Researcher: A lysine stands out on a loop beside the helical face of our target, a bacterial DUF1844 domain-containing protein. We start from a 78-residue minibinder.

Target sequence: MAKEGKEHFISILLALHTAAMQHMGKIKNPLTGNIQKNLQAAKETIDTLEAIRVRCEGNLDTEEDKFINNLLTELRLNFVQEKEEEEKTEEKVDKPEKEIKEEEPKKESEVKGEKKEEKKNKKRNTKKDNG

Starting binder: QSFEEVRRMIEEAIRNGSKSQRRQLRTMLSVLNLLEQIEDLVESVEFYIDEYRGGEYRFRFTLKNTGFVREFFARDDQ

Computed backbone of the complex, before any changes:
């Protein structure tokens, strides 16, 4: 009776929940074993879950509806908390912008297998116009 | 392992774990709470401590009929 698609639907919601929690530093990255926070990615993931909820509105059974709303409620509370912590820390550190836009390290895809020279000391850097 | 048994074990681990482990353990408990709402779709939940790796806690769940599996760990990295 309709149980078949439900499990796959729930698995998508859980995958997004897990990804958002990882982006908020609540789950360690399984490949590195470390916490890697990226609140912009967390926000995007939460917004994706919300978009799914809206698009499915009226088509979810009671269990599904309650579940996705509980996921979103939990994620939003965690996101606000992490965002406030980030903003407090940035306000105390007066480093206006030691970072250039992140558009310079672009060709990270085929740097002829030569990783070693530090990640980017290549600042600019290397006008080797033949690369 | 039943949900109630896993919950009790995670709660005990939260009381006994290091500060760095507790954040991960609370996340595991949160996930367990969510899974309980859809318990009829959950195939298994499992929680244990790997004492041979310095007391690392592990939580895993699977969903019925999908092959969906997630595993979490809480390692003392202080």
């Amino acid at each position: 009776m309709a149980k078949e698609g439900k499990e796959h639907f729930i698995s998508i919601l859980l995958a997004l929940h897990t990804a958002a929690m990882q982006h908020m530093g609540k789950i360690k990255n399984p490949l590195t074993g470390n916490i890697q926070k990226n609140l912009q990615a967390a926000k995007e993931t939460i917004d994706t879950l919300e978009a799914i909820r809206v698009r499915c509105e009226g088509n979810l059974d009671t269990e599904e509806d309650k579940f996705i709303n509980n996921l979103l409620t939990e994620l939003r509370l965690n996101f606000v908390q992490e965002k406030e912590e980030e903003e407090k820390t940035e306000e105390k550190v007066d480093k206006p912008e030691k970072e250039i836009k992140e558009e310079e390290p672009k060709k990270e895809s085929e740097v002829k297998g030569e990783k070693k020279e530090e990640k980017k000391n290549k600042k600019r850097n290397t006008k080797k116009d033949n690369g | 392992q039943s949900f109630e048994e896993v919950r009790r074990m995670i709660e005990e681990a939260i009381r006994n774990g290091s500060k760095s482990q507790r954040r991960q353990l609370r996340t595991m408990l949160s996930v367990l709470n969510l899974l309980e709402q859809i318990e009829d779709l959950v195939e298994s939940v499992e929680f244990y401590i790997d004492e041979y790796r310095g007391g690392e806690y592990r939580f895993r769940f699977t969903l019925k009929n999908t092959g969906f599996v997630r595993e979490f760990f809480a390692r003392d990295d202080q």

How does the binder meet that lysine and its surroundings?

Modeller: All structures and binding effects here are computed, with no experimental measurement behind them. The lysine is target K26, whose backbone hydrogen-bonds to T27 in the binder's second helix. Binder R23 forms a salt bridge with target E82, while binder L34, I38, L41, F61, L63 and F68 cover a largely nonpolar patch including target I10, L14, F67 and L71. Each candidate carries swaps in the binder and is compared with the parent sequence, the best design so far.

Researcher: Does L41F/K64Q weaken or strengthen association with the target?

Modeller: It weakens it greatly, in the prediction. At the end of the binder's second helix, F41 keeps leucine's contacts with target K6, E7 and I10 and adds K3. Loop position 64 only grazes target E7 either way. The contacts don't explain the loss.

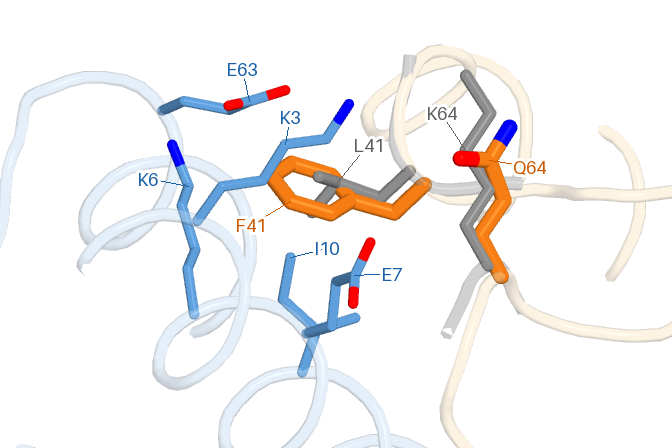
L41F/K64Q near target K3, K6, E7, I10 and E63, with old side chains gray, new ones orange and target residues blue. These views use one predicted model apiece and draw its polar contacts as dashes; the text goes by what most predictions agree on, which may be fewer bonds.

Researcher: Describe the change in predicted affinity from L63I/Q78N.

Modeller: Predicted affinity rises, and this becomes the parent sequence. On the binder's second strand, L63 lay against target I10, S11 and L14; the beta-branched isoleucine meets E7 and L14. Binder N65 loses its hydrogen bond to target E7, and position 78 has no lasting contact before or after. Isoleucine may suit the strand better, but neither swap is isolated.

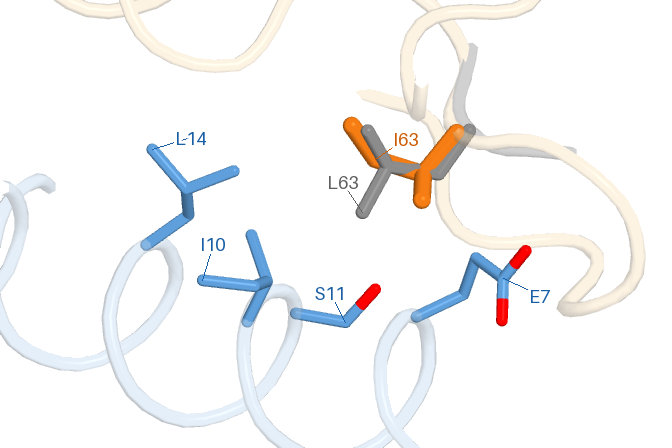
L63I beside target E7, I10, S11 and L14.

Researcher: Is R23Q/L34Q/I63T/F73L expected to enhance or reduce affinity?

Modeller: It's expected to reduce it. Q23 gives up the salt bridge to target E82, and L73, on the third strand, keeps target K28 but loses P30 and G33. Q34 and T63 trade contact with target H17 and L14, respectively, for hydrogen bonds to E74 and S11. Those bonds probably don't repay the lost packing and charge pairing.

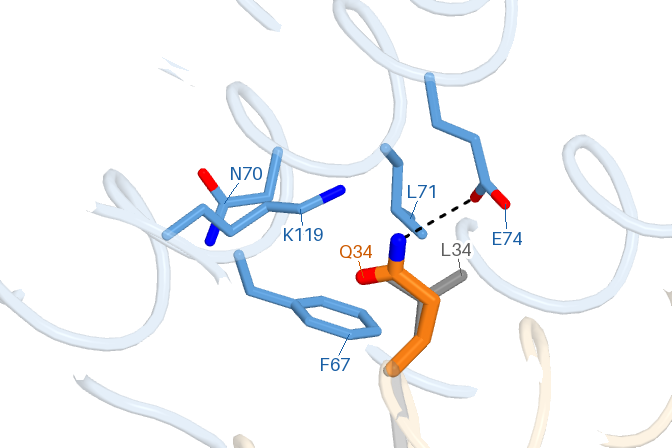
L34Q with target F67, N70, L71, E74 and K119, the old binder laid onto the new pose.

Researcher: If we swap in Q24N, does the binder hold on any differently?

Modeller: Yes, it's predicted to lose much of its hold. In the second helix, Q24 rests against target K28. The shorter asparagine hydrogen-bonds to that residue's backbone instead, and the pose shifts. In this parent sequence, glutamine's extra reach may matter.

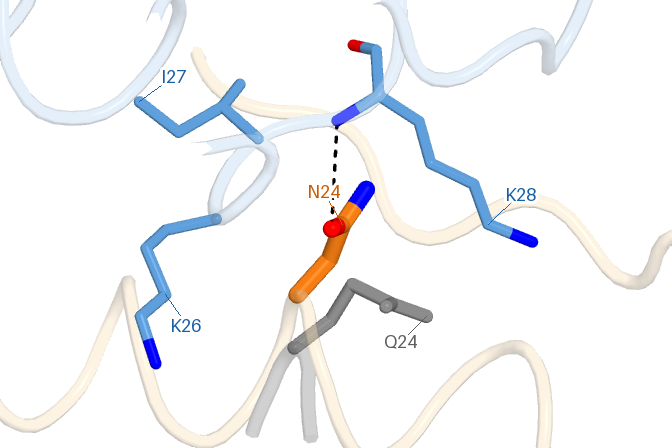
Q24N beside target K26, I27 and K28.

Researcher: Does I38F/K64Y strengthen or weaken the association?

Modeller: The modelled association is much weaker. F38, in the second helix, keeps isoleucine's contacts with target I10, E63 and F67 and adds K6 and E64, while Y64 stays peripheral. But binder L41 comes off target I10, and binder I63 off L14. The ring may be prying its neighbours from the nonpolar patch.

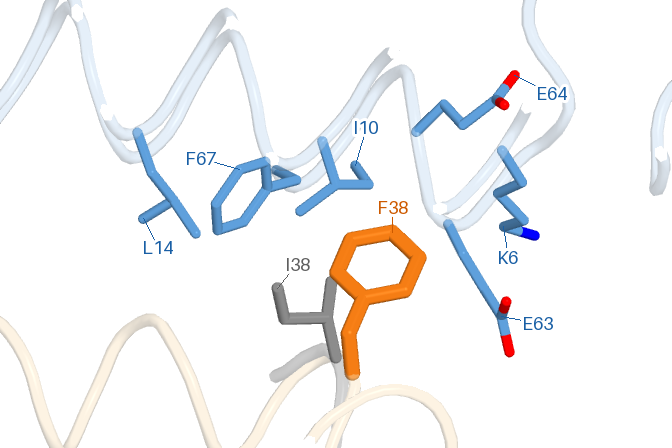
I38F among target K6, I10, L14, E63, E64 and F67.

Researcher: What happens to predicted affinity with S30Y/R75S?

Modeller: Predicted affinity falls steeply. Helix residue S30 was just within reach of target E74, whereas Y30 meets target G5 in a different pose. Loop position 75 loses its faint contact with target K28 and G33. Tyrosine may be too bulky for the earlier arrangement, though it isn't tested alone.

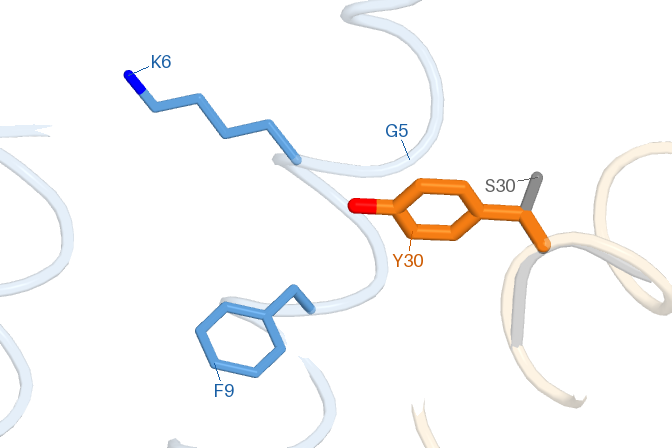
S30Y with target G5, K6 and F9, the old binder laid onto the new pose.

Researcher: Should we expect V31T to be affinity-enhancing or affinity-reducing?

Modeller: It's expected to be enhancing, and it joins the parent sequence. Threonine replaces a methyl of valine with a hydroxyl, and both only brush target H17 from the second helix. Binder Q37 loses contact with target F67. Nothing in these contacts accounts for the gain.

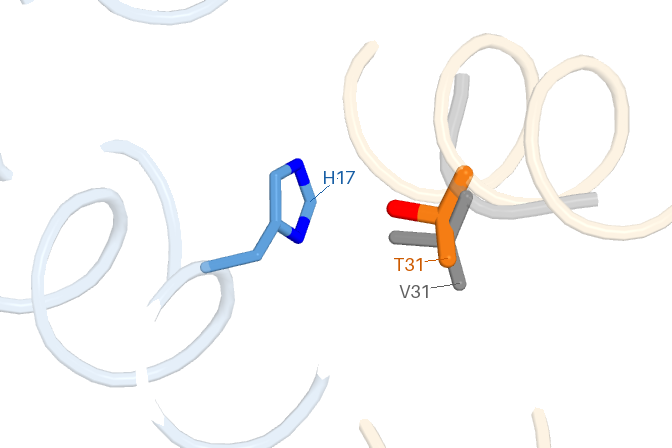
V31T next to target H17.

Researcher: With R70A, does the binder's hold change?

Modeller: Yes, the predicted hold is far poorer. On the third strand, R70 skims target A15 and T18, and alanine skims only T18. The pose shifts: binder T66 gains a hydrogen bond to target S11, but binder Q24 leaves target K28 and binder T27 lets go of target K26. Those distant losses may be the cost.

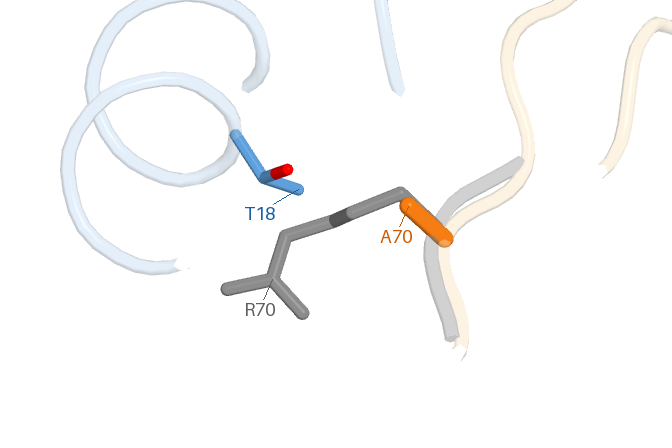
R70A near target T18, the old binder laid onto the new pose.

Researcher: Does N65K/R70A weaken or strengthen the association?

Modeller: It's predicted to weaken it considerably. Loop residue N65 hardly reached target E7 and H8, and lysine forms a salt bridge with E7. But A70 still only skims target T18, the pose shifts again, and binder T27 loses its bond to the target K26 backbone. The new charge pair doesn't rescue R70A here.

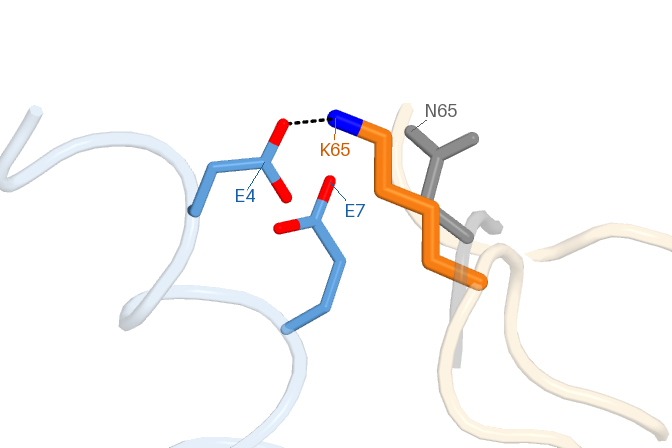
N65K near target E4 and E7.

Researcher: Describe the predicted affinity change for R23E/T27F/I63L/R70A.

Modeller: Predicted affinity drops sharply. E23 pairs with target K26 but faces the like charge of E82, arginine's former partner. F27 has no hydroxyl, and the bond to the target K26 backbone disappears. L63 regains target I10 and S11, while A70 makes no stable contact. The lost polar pairings are plausible causes, but can't be separated.

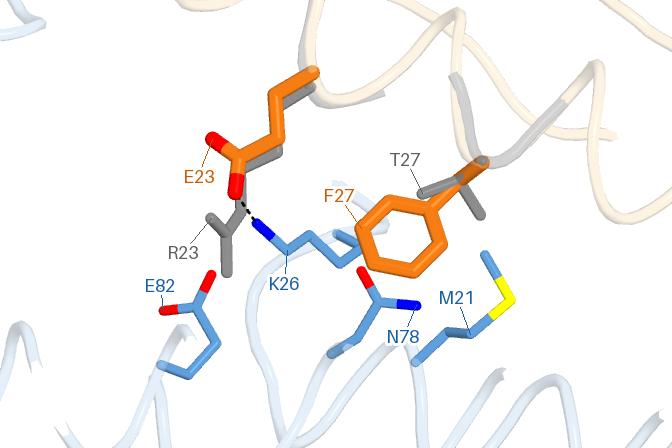
T27F and R23E with target M21, K26, N78 and E82, the old binder laid onto the new pose.

Researcher: Now that the parent sequence carries T31, is Q24N expected to enhance or reduce affinity?

Modeller: It's expected to reduce it substantially. Glutamine's packing against target K28 gives way to glancing contacts along the target loop, and binder I38 loses target I10. Again, the shorter side chain seems a poor fit for this background.

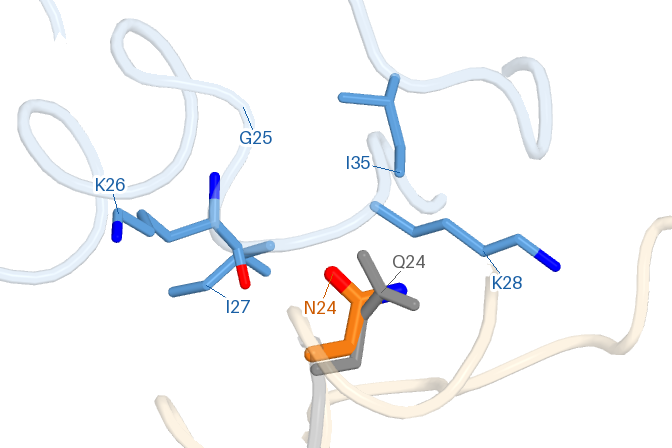
Q24N with target G25, K26, I27, K28 and I35.

Researcher: Does the binder hold on any differently with Q24N/D77N?

Modeller: Yes, far less well in the prediction. N24 merely grazes target G25 and K26, and neutralising D77, near the binder's end, removes its salt bridge with target K28. That lysine loses both partners, though Q24N is costly even alone.

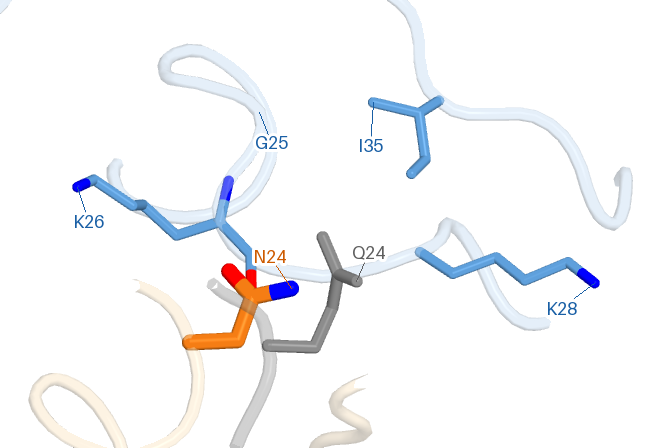
Q24N near target G25, K26, K28 and I35.

Researcher: Does L35I/R70Y strengthen or weaken the association?

Modeller: It weakens the computed association markedly. In the second helix, I35 loosens leucine's contact with target L14. Y70 lies across target S11, L14 and A15 and hydrogen-bonds to the S11 backbone, but binder F68 loses L14 and A15. Tyrosine appears to compete for surface that was already covered.

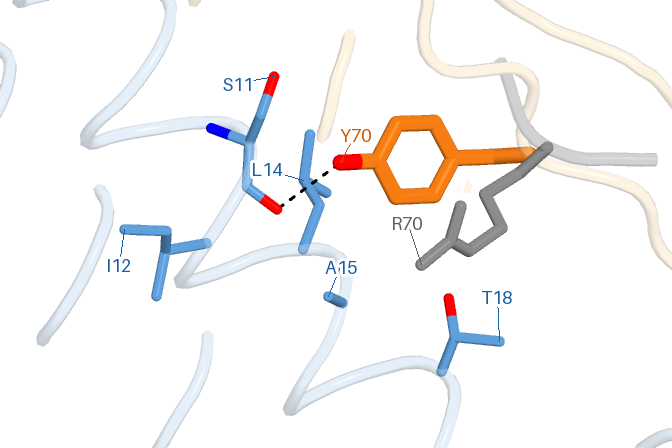
R70Y against target S11, I12, L14, A15 and T18.

Researcher: How does predicted affinity respond to Q24N/R53E/N65K/R70A?

Modeller: Predicted affinity rises, and all four swaps enter the parent sequence. The pose shifts. N24 leaves target K28 to hydrogen-bond with K26, K65 rests on target E7 and H8, and A70 settles against target T18. Binder R23 adds a salt bridge to target E85, and binder T27 bonds to target K26 itself instead of its backbone.

Three of these swaps featured in candidates that fared badly, so they seem to depend on context, perhaps on this pose. R53E sits in a loop without lasting target contact and isn't tested alone, so it can't take the credit.

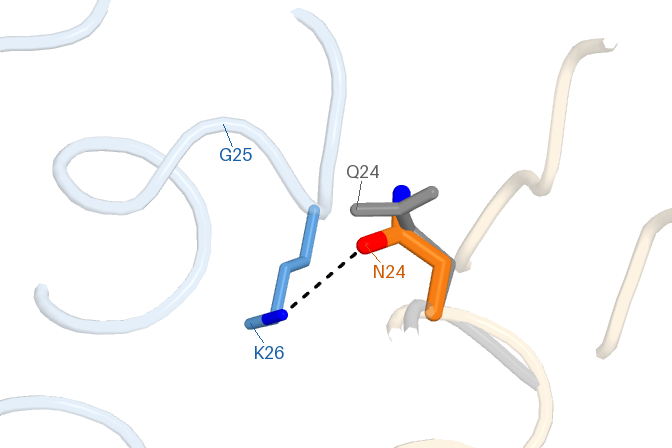
Q24N with target G25 and K26, the old binder laid onto the new pose.

Researcher: Is R23E/N24V expected to be enhancing or reducing?

Modeller: It's expected to be strongly reducing. E23 gains a salt bridge to target K26, but sits near E82 and E85, which arginine paired with. V24 still touches target K26 but can't hydrogen-bond through its side chain, and binder T27 loses that lysine too. Repulsion and lost hydrogen bonds probably outweigh the new pair.

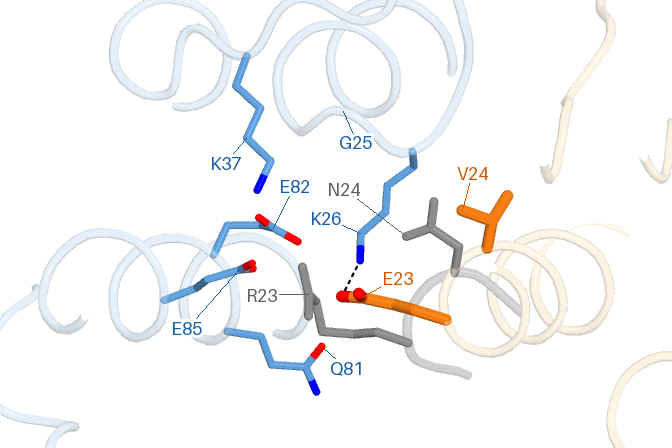
R23E/N24V among target G25, K26, K37, Q81, E82 and E85.

Researcher: If we swap in L34M/Q37R/E53Q/E56F, is the hold any different?

Modeller: Yes, it's predicted to be much worse, and the binder can't be placed reliably, so the new contacts are unknown. In the parent sequence, L34 sits against target N70, L71 and E74, Q37 hydrogen-bonds to target N70, and strand residue E56 pairs with target K28. Disturbing them together may be too much.

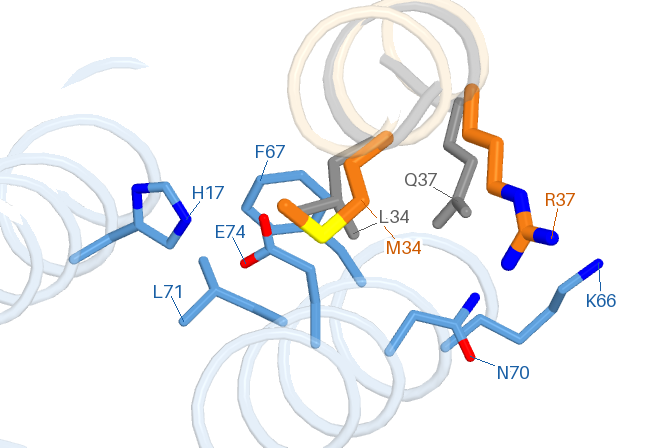
L34M and Q37R with target H17, K66, F67, N70, L71 and E74, the variant laid onto the earlier design's pose.

Researcher: Does F73A weaken or strengthen the association?

Modeller: It's predicted to weaken it severely. F73 now nestles against target G25, K26, I27, K28 and I35. Alanine keeps the backbone-to-backbone hydrogen bond with target K26 but loses that packing. As a lone swap, it suggests the large side chain itself matters.

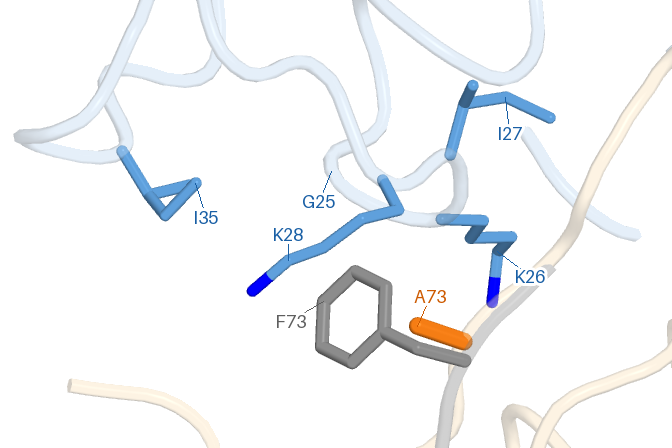
F73A beside target G25, K26, I27, K28 and I35.

Researcher: Describe the change in predicted affinity from Q37A/F73H.

Modeller: Predicted affinity falls a long way. H73 keeps most of phenylalanine's contacts and adds a hydrogen bond to the target G25 backbone, while A37 loses glutamine's bond and packing with target N70. Either the more polar ring or the missing amide could be responsible.

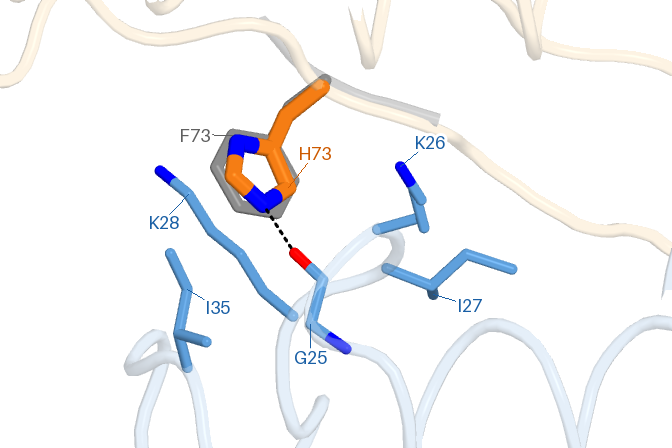
F73H beside target G25, K26, I27, K28 and I35.

Researcher: Which design comes out best overall?

Modeller: The one carrying Q24N/V31T/R53E/L63I/N65K/R70A/Q78N. Its predicted binding is far better than the starting binder's, and its interface is modelled with confidence.

Final sequence: QSFEEVRRMIEEAIRNGSKSQRRNLRTMLSTLNLLEQIEDLVESVEFYIDEYEGGEYRFRFTIKKTGFVAEFFARDDN

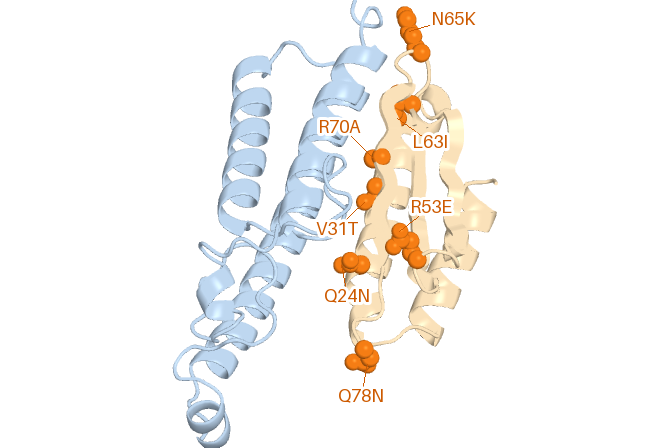
The whole final complex, with the target pale blue, the binder pale orange and side chains that differ from the start as orange spheres.

Researcher: So what does this target want from a binder?

Modeller: At the target's K26 loop, the predictions favor a large nonpolar ring, binder F73, and small hydrogen-bonding side chains, binder N24 and T27. They favor binder R23 facing target E82 and E85, and an acid, binder E56, near target K28. Along the target helices, they favor aliphatic binder residues at 34, 35, 38, 41 and 63, with F61 and F68 over target L14, edged by Q37's amide at target N70 and the hydroxyls of S30 and T66 at target E74 and S11. Many of these preferences rest on contacts or combined swaps.

The predictions discourage shrinking binder F73, putting an acid at 23, or adding rings at 27, 30, 38, 41 or 70, though those acids and rings always come with other swaps. Binder N24, K65 and A70 are favored only together and alongside E53, so avoid transferring them one at a time.